Changing an antibody Fv against a bacterial DUF2200 domain-containing protein

The target is a bacterial DUF2200 domain-containing protein: MHRLFTMSFATIYPLYVQKVERKGHTREELNEVLEWLTGFDEAALERHIAAGTTVQELFEDAQLNPNASLITGVICGIRVEEIEDPLMQKIRYMDKLVDELARGKKMTSILRAA

The starting Fv, numbered sequentially along its heavy (H:) and light (L:) chains, is: VH: QVQLQESGPGLVKPSETLSLTCTVSGFSVYYSSFHWVRQAPGKGLEWLGVINYSGKAYYNTPFTSRLTISVDTSKNQFSLKLSSVTAADTAVYYCARGYVSYLKHWGQGTLVTVSS VL: EIVLTQSPDFQSVTPKEKVTITCRASQSVDDSLHWYQQKPDQSPKLLIKHAALSISGIPSRFSGSGSGTDFTLTINSLEAEDAATYYCQQYSGGYLTFGQGTKLEIK

Backbone model:
Amino acid sequence: MHRLFTMSFATIYPLYVQKVERKGHTREELNEVLEWLTGFDEAALERHIAAGTTVQELFEDAQLNPNASLITGVICGIRVEEIEDPLMQKIRYMDKLVDELARGKKMTSILRAA
Amino acid sequence: QVQLQESGPGLVKPSETLSLTCTVSGFSVYYSSFHWVRQAPGKGLEWLGVINYSGKAYYNTPFTSRLTISVDTSKNQFSLKLSSVTAADTAVYYCARGYVSYLKHWGQGTLVTVSS
Amino acid sequence: EIVLTQSPDFQSVTPKEKVTITCRASQSVDDSLHWYQQKPDQSPKLLIKHAALSISGIPSRFSGSGSGTDFTLTINSLEAEDAATYYCQQYSGGYLTFGQGTKLEIK
């Protein structure tokens, strides 16, 4: 079992906030990206942030956006579209989108349209 | 479920202060920004200003000398005061919740008539 | 101040037709432009966010396009219930502006 799977989302989320805010983006922009990926509404996302939900549990509860498969490119030295473990791929999708926001990509590029 | 409801007097005399309250339910005002928008009869939407979670307010330029927006977190409410009103301030007044850069939730609006 | 200019101000259209409404910004707003529908005696409702992104619960006949200064709202196969006024909106530098509105009548 990969260590990431049992990490609390409450531990990861502040790191994401710091990453995007350092680049002049907002917590609300981050939340909109996360909501798009996971299918959570605002209330559900906030509950998972507060509740100590593990990353594995988060994605078990999620309804992954059907356009998530349009996410491609490198994060952490690996191409996300080539990741075979479904849970690891979902985690790296999340990492990739947050990185795109921090790098200043437009919302229409980040939130893949069907 | 987020709901916003405007309340206040429907009639205000010229030169007096228009005062409105927006009551928020299903969400805490602590974690959001809130806007006031008005619409004169038969006219378009006009943004008045915003208050963010920290209590900082930003006002549209024509209103900077007359407009105050405030928040009461204990009542989950935010308020508008517009001083020295004239007939030109007759409008439907909306409160709205900001999200990212758009207005995600809107109140039903309340008509305020400025008439002697 | 960023001025948003919509075109046309008013349009009378037949049901089932395609309608295009434009919004031009006086300076670039990137993709931070949003569209609202306001039916008579109702508050505005968000239709399209970030120029082109759909909103859950909005019929698929509504679509948006554009970036920078030139934006378009498209309504494919108009329905009678689409009789409304449509507004574009931007929010940058702490200031929010609306376009002047486009009124659609169905007939």

All structures and binding effects here are predictions from computer-modelled interfaces, not measurements.

What happens if we begin with H:R97→Q/H:V100→M? The variant is predicted to bind far more weakly than its parent, the best design so far. In the parent's CDR-H3, H:R97 forms a salt bridge with target E42, while H:V100 rests against target E28, E29 and E32 and hydrogen-bonds to E28 through its backbone. Glutamine removes the charge and methionine needs more room. Either could matter, but the variant has no reliable modelled placement to inspect.

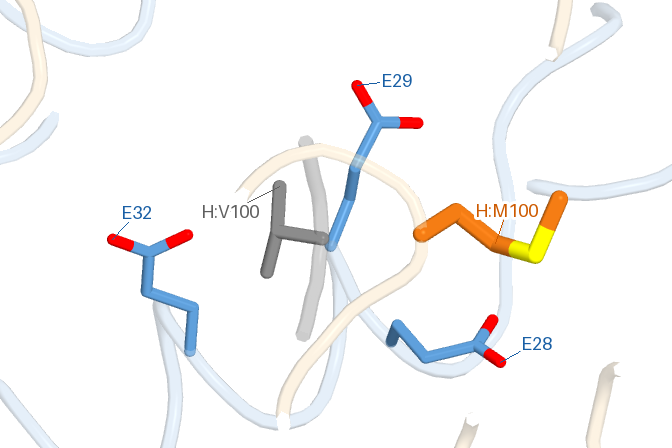
H:V100→M beside target E28, E29 and E32, with the old side chain gray, the new one orange and target residues blue. The close-ups each come from a single predicted structure, whose polar contacts are dashed; only those that persist from model to model count as bonds in the text.

How does H:Y102→N/L:H50→L fare? Predicted affinity falls sharply. H:Y102 in CDR-H3 and L:H50 in CDR-L2 both hydrogen-bond to target E32, and the histidine also lies against target M107. The new contacts are uncertain, but asparagine has a shorter reach and leucine's side chain cannot hydrogen-bond, so E32 may lose both partners.

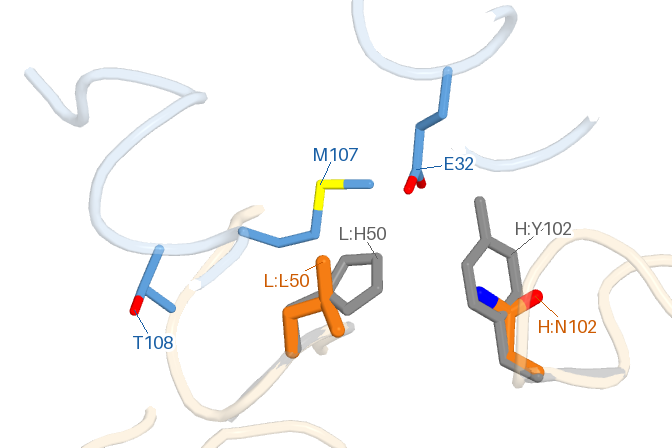
H:Y102→N/L:H50→L overlaid on the parent's pose, with target E32, M107 and T108.

What about H:Y99→M/H:V100→G, at adjacent CDR-H3 positions? This pair is predicted to weaken binding greatly. The parent's H:Y99 sits against target E28 and E42 and hydrogen-bonds to E35. Methionine lacks its ring and hydroxyl, while glycine removes the valine's packing surface and may loosen the loop. These are inferences, since the model finds no convincing arrangement for the variant.

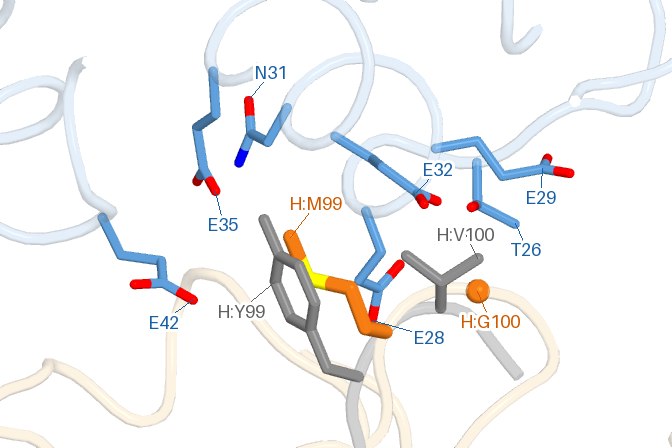
H:Y99→M/H:V100→G among target residues including E28, E29, E32, E35 and E42.

Where does H:Y99→F/H:Y102→D take us? It is predicted to bind much more weakly, with no dependable structure. Phenylalanine keeps the ring but lacks the hydroxyl for bonding to target E35. Aspartate puts a negative charge where tyrosine meets target E32, so repulsion is also plausible.

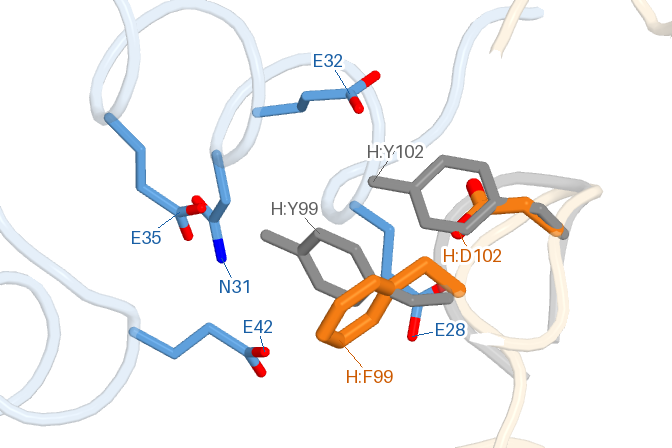
H:Y99→F/H:Y102→D overlaid on the parent's pose, near target E32, E35 and E42.

What would you expect from H:V100→S/L:A52→L? Predicted affinity is about the same, and the parent stays. Serine hydrogen-bonds to target E32 and still touches E29, but loses the valine's contacts with E28, which H:Y99 also leaves. Meanwhile, in CDR-H1, H:S33 gains hydrogen bonds to target E28 and H:Y31 a backbone bond to target R27. The CDR-L2 leucine settles against target T108, which alanine only grazes. Gains and losses may roughly cancel.

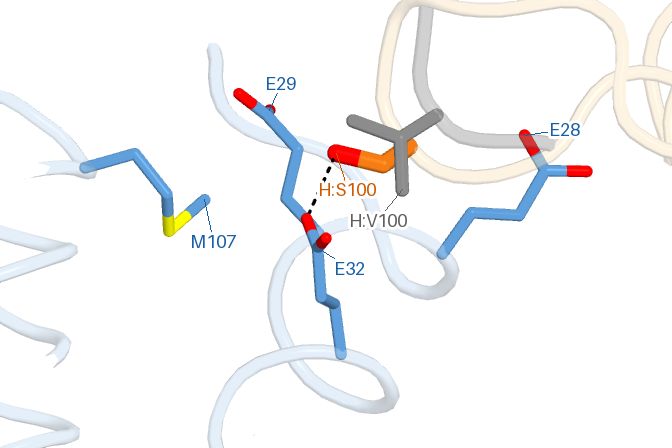
H:V100→S with target E28, E29, E32 and M107.

And from H:V100→Y/L:D31→L? Predicted affinity falls steeply. The parent's L:D31, in CDR-L1, lies against target K106 and T108 and hydrogen-bonds to the backbone of M107 and T108 and to the T108 side chain. Leucine's side chain cannot supply such bonds, and tyrosine may crowd the valine's site. The modelled complex is too uncertain to confirm either idea.

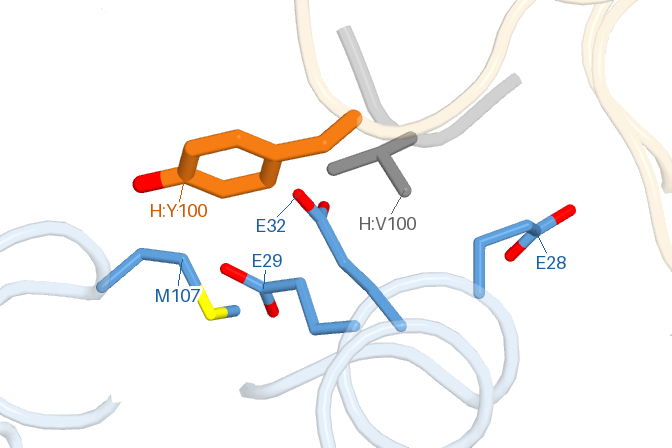
H:V100→Y with target E28, E29, E32 and M107.

What does the single change L:L53→F do? It is predicted to weaken binding greatly. This CDR-L2 leucine nestles against target T108 and L111. Phenylalanine is also hydrophobic, though larger and more rigid, and may fit this parent poorly. Without a trustworthy pose, the cause remains open.

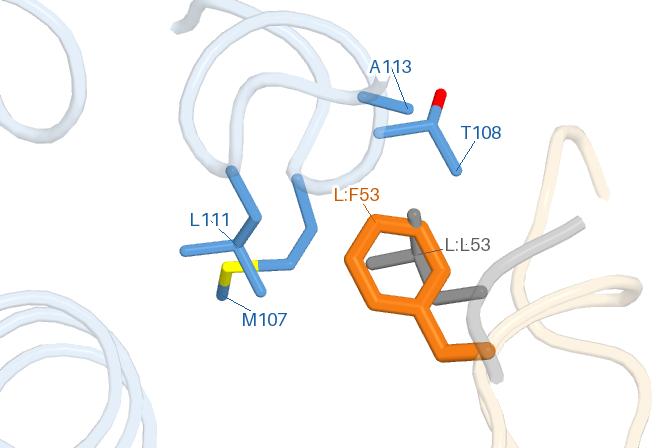
L:L53→F with target M107, T108, L111 and A113.

How about H:Y99→M/L:D31→I? The variant is predicted to bind far more weakly and cannot be placed with confidence. Both changes replace hydrogen-bonding side chains with nonpolar ones, probably sacrificing the bonds to target E35 on one side and to M107 and T108 on the other.

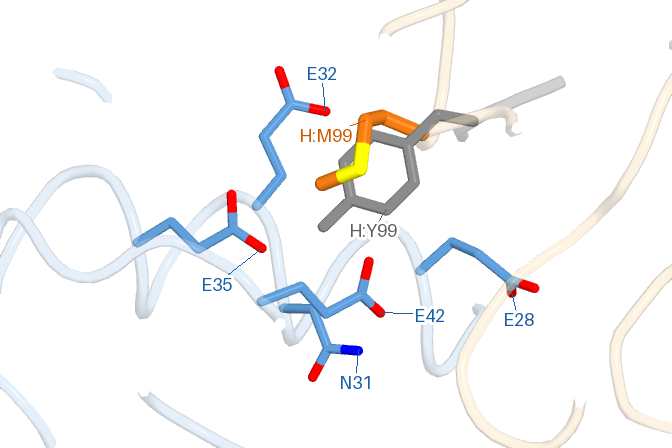
H:Y99→M with target E28, N31, E32, E35 and E42.

What follows from H:G98→N/H:K104→H in CDR-H3? Predicted affinity falls a long way. The parent's glycine only brushes target E28, whereas its lysine forms a salt bridge with target E42. Histidine is shorter and mostly neutral, so that bridge is probably lost. The variant's geometry is unresolved, however, and asparagine may contribute too.

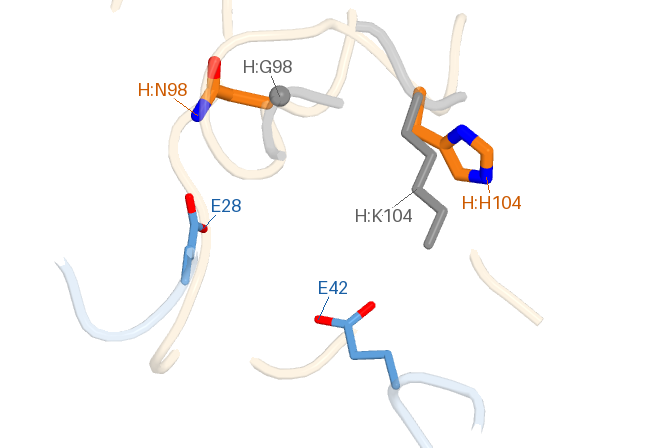
H:G98→N/H:K104→H with target E28 and E42.

What about H:G98→Q alone? It is predicted to bind far more tightly and becomes the new parent. Glutamine, like the glycine, makes only marginal contact with target E28, though neighbouring H:Y99 now presses against target E35. A side chain here may restrict the loop and help position the tyrosine, but the contacts alone do not explain so large a gain.

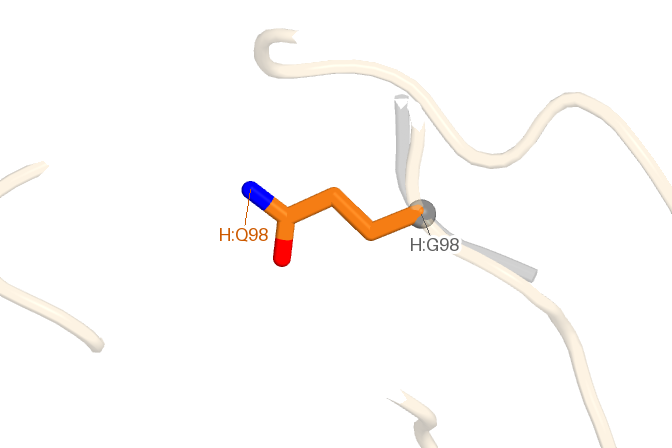
H:G98→Q, with no target residue close enough to be drawn.

How does this parent respond to H:Y31→F? Predicted affinity is essentially unchanged, and the change is not kept. Either CDR-H1 ring scarcely reaches target E28, so the hydroxyl appears to contribute little in this setting.

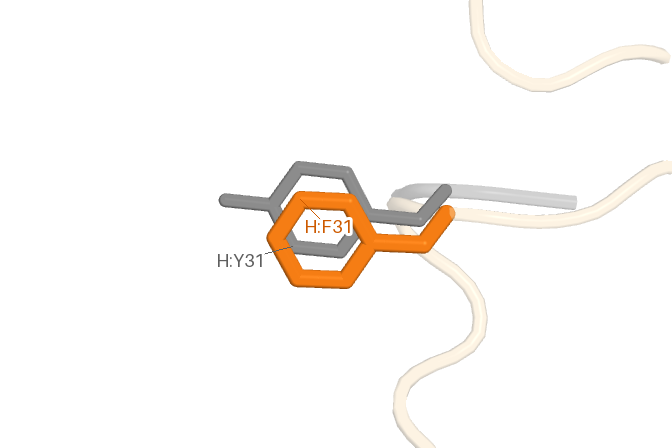
H:Y31→F, with no target residue near enough to appear.

What happens with H:S32→N/H:V100→S? The pair is predicted to strengthen binding and is carried forward. Position H:32 in CDR-H1 only skims target E28 before and after. H:S100 gives up the valine's contacts with target E28 and E29 and adds a hydrogen bond to E32, a natural partner for a hydroxyl. H:Y31 gains packing and a backbone hydrogen bond with target R27, and H:S33 a backbone bond to E28, while H:Y99 loses its packing against E28 and H:Y102 its packing against E32. The earlier serine trial shows a similar rearrangement without a net gain, so neither change can take sole credit.

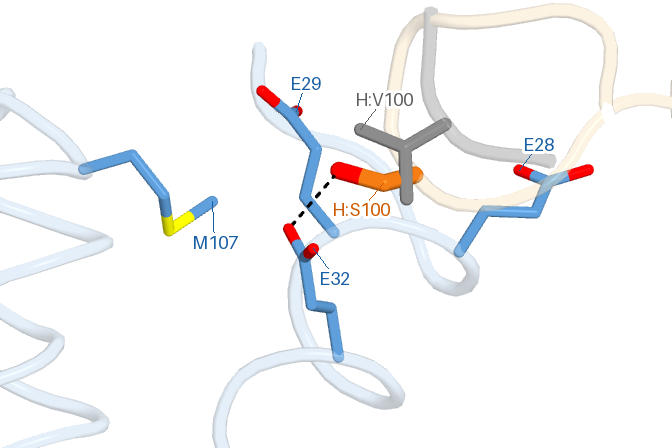
H:V100→S beside target E28, E29, E32 and M107.

What is the effect of H:S101→R in CDR-H3? Predicted affinity falls. Serine has no consistent target contact, whereas arginine lies along target E29, forms a salt bridge with it and hydrogen-bonds to the backbone of target G24. H:Y102 also regains its packing against E32. These contacts do not explain the loss, although immobilizing a long, charged side chain and stripping away its water can be costly.

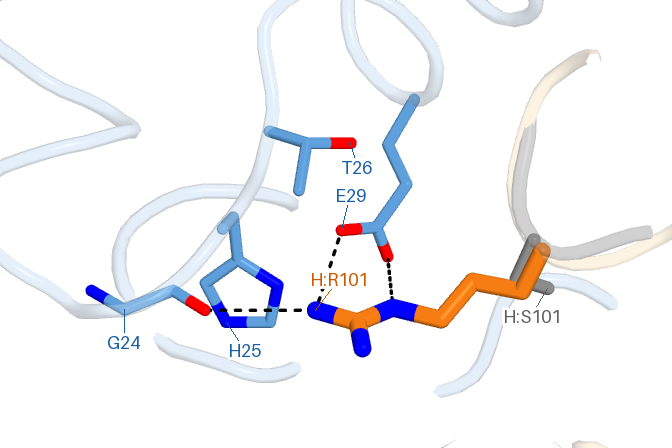
H:S101→R with target G24, H25, T26 and E29.

How does H:Y53→E in CDR-H2 turn out? It is predicted to bind much more weakly. The tyrosine lies against target E21, R27 and E28, hydrogen-bonding to E21 and the R27 backbone. Glutamate trades these contacts for a salt bridge with R27, but brings its negative charge close to E21 and E28, and H:Y31 stops packing against R27. Repulsion and lost contacts probably outweigh the bridge.

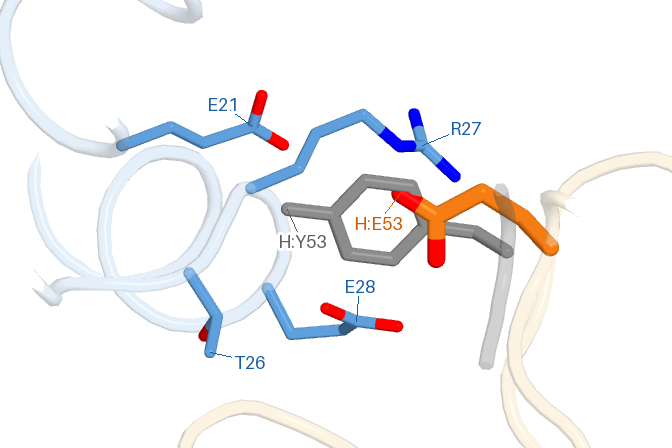
H:Y53→E with target E21, T26, R27 and E28.

What if we combine H:Y31→F/L:L53→F? The combination is predicted to weaken binding. H:F31 keeps the backbone bond to target R27 but loses the packing there. L:F53 reaches target T108 and L111, where this parent's leucine meets only T108. Elsewhere, H:Y102 loses its hydrogen bond to target E32. The losses may outweigh the added contact, but the trial does not separate the two changes.

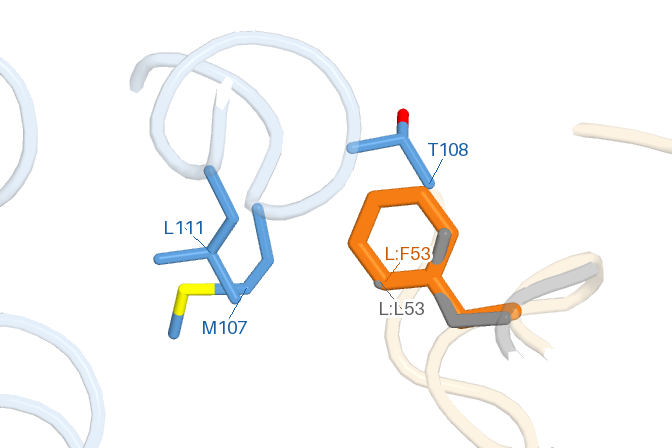
L:L53→F with target M107, T108 and L111.

And H:S101→R/L:L53→F? Predicted affinity stays about level, so the parent remains. Arginine, replacing a serine with no stable contact, forms a salt bridge with target E29 and rests against E29 and M107. Phenylalanine adds target L111 to the leucine's T108 contact. Each change alone is predicted to weaken binding, the phenylalanine in an earlier parent, so their effects appear to depend on their surroundings.

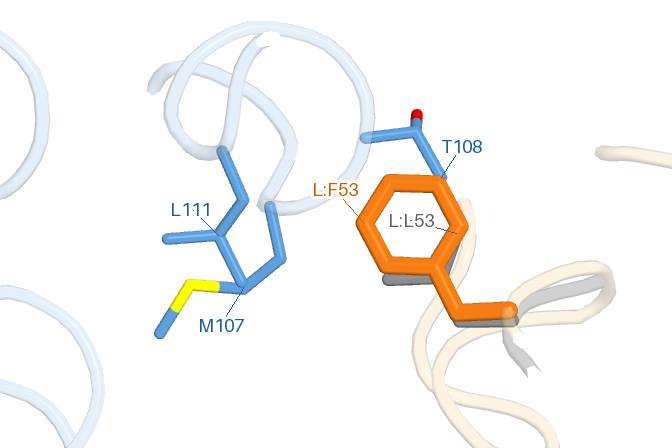
L:L53→F beside target M107, T108 and L111.

The best design overall carries H:S32→N/H:G98→Q/H:V100→S and is predicted to bind far more tightly than the start, with a confidently modelled interface: VH: QVQLQESGPGLVKPSETLSLTCTVSGFSVYYNSFHWVRQAPGKGLEWLGVINYSGKAYYNTPFTSRLTISVDTSKNQFSLKLSSVTAADTAVYYCARQYSSYLKHWGQGTLVTVSS VL: EIVLTQSPDFQSVTPKEKVTITCRASQSVDDSLHWYQQKPDQSPKLLIKHAALSISGIPSRFSGSGSGTDFTLTINSLEAEDAATYYCQQYSGGYLTFGQGTKLEIK

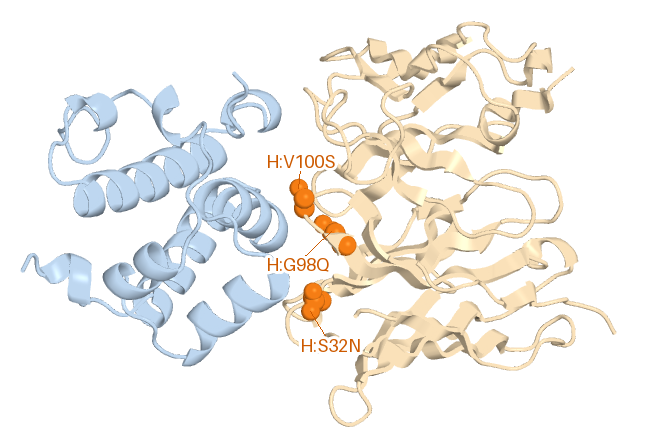
The whole final complex, with the target pale blue, the binder pale orange and the side chains that differ from the start as orange spheres.

What, then, does this target want from a binder? The predictions favor positive charges and hydrogen-bond donors placed precisely against its acidic helical surface. H:R97 and H:K104 pair with target E42, H:Y99 bonds to E35, and H:S100, H:Y102, L:K49 and L:H50 gather around E32. Tyrosine at H:53 suits the mixed charges of target E21, R27 and E28, supported by H:Y31 and H:S33. Around target K106 to T108, the favored partners are polar L:D31 and L:S67, with leucine at L:53 for packing.

The clearest predicted gain comes from glutamine at H:98, which rests against target E28 in the final model. Small, polar serine at H:100 together with asparagine at H:32 adds to it. The predictions disfavor new acidic side chains beside the target's glutamates, and variants that strip out existing salt bridges or hydrogen-bonding groups, though most of that evidence comes from paired changes. Extra contacts alone are not enough: arginine at H:101 and phenylalanine at L:53 can both add them, yet neither raises predicted affinity in any setting tried.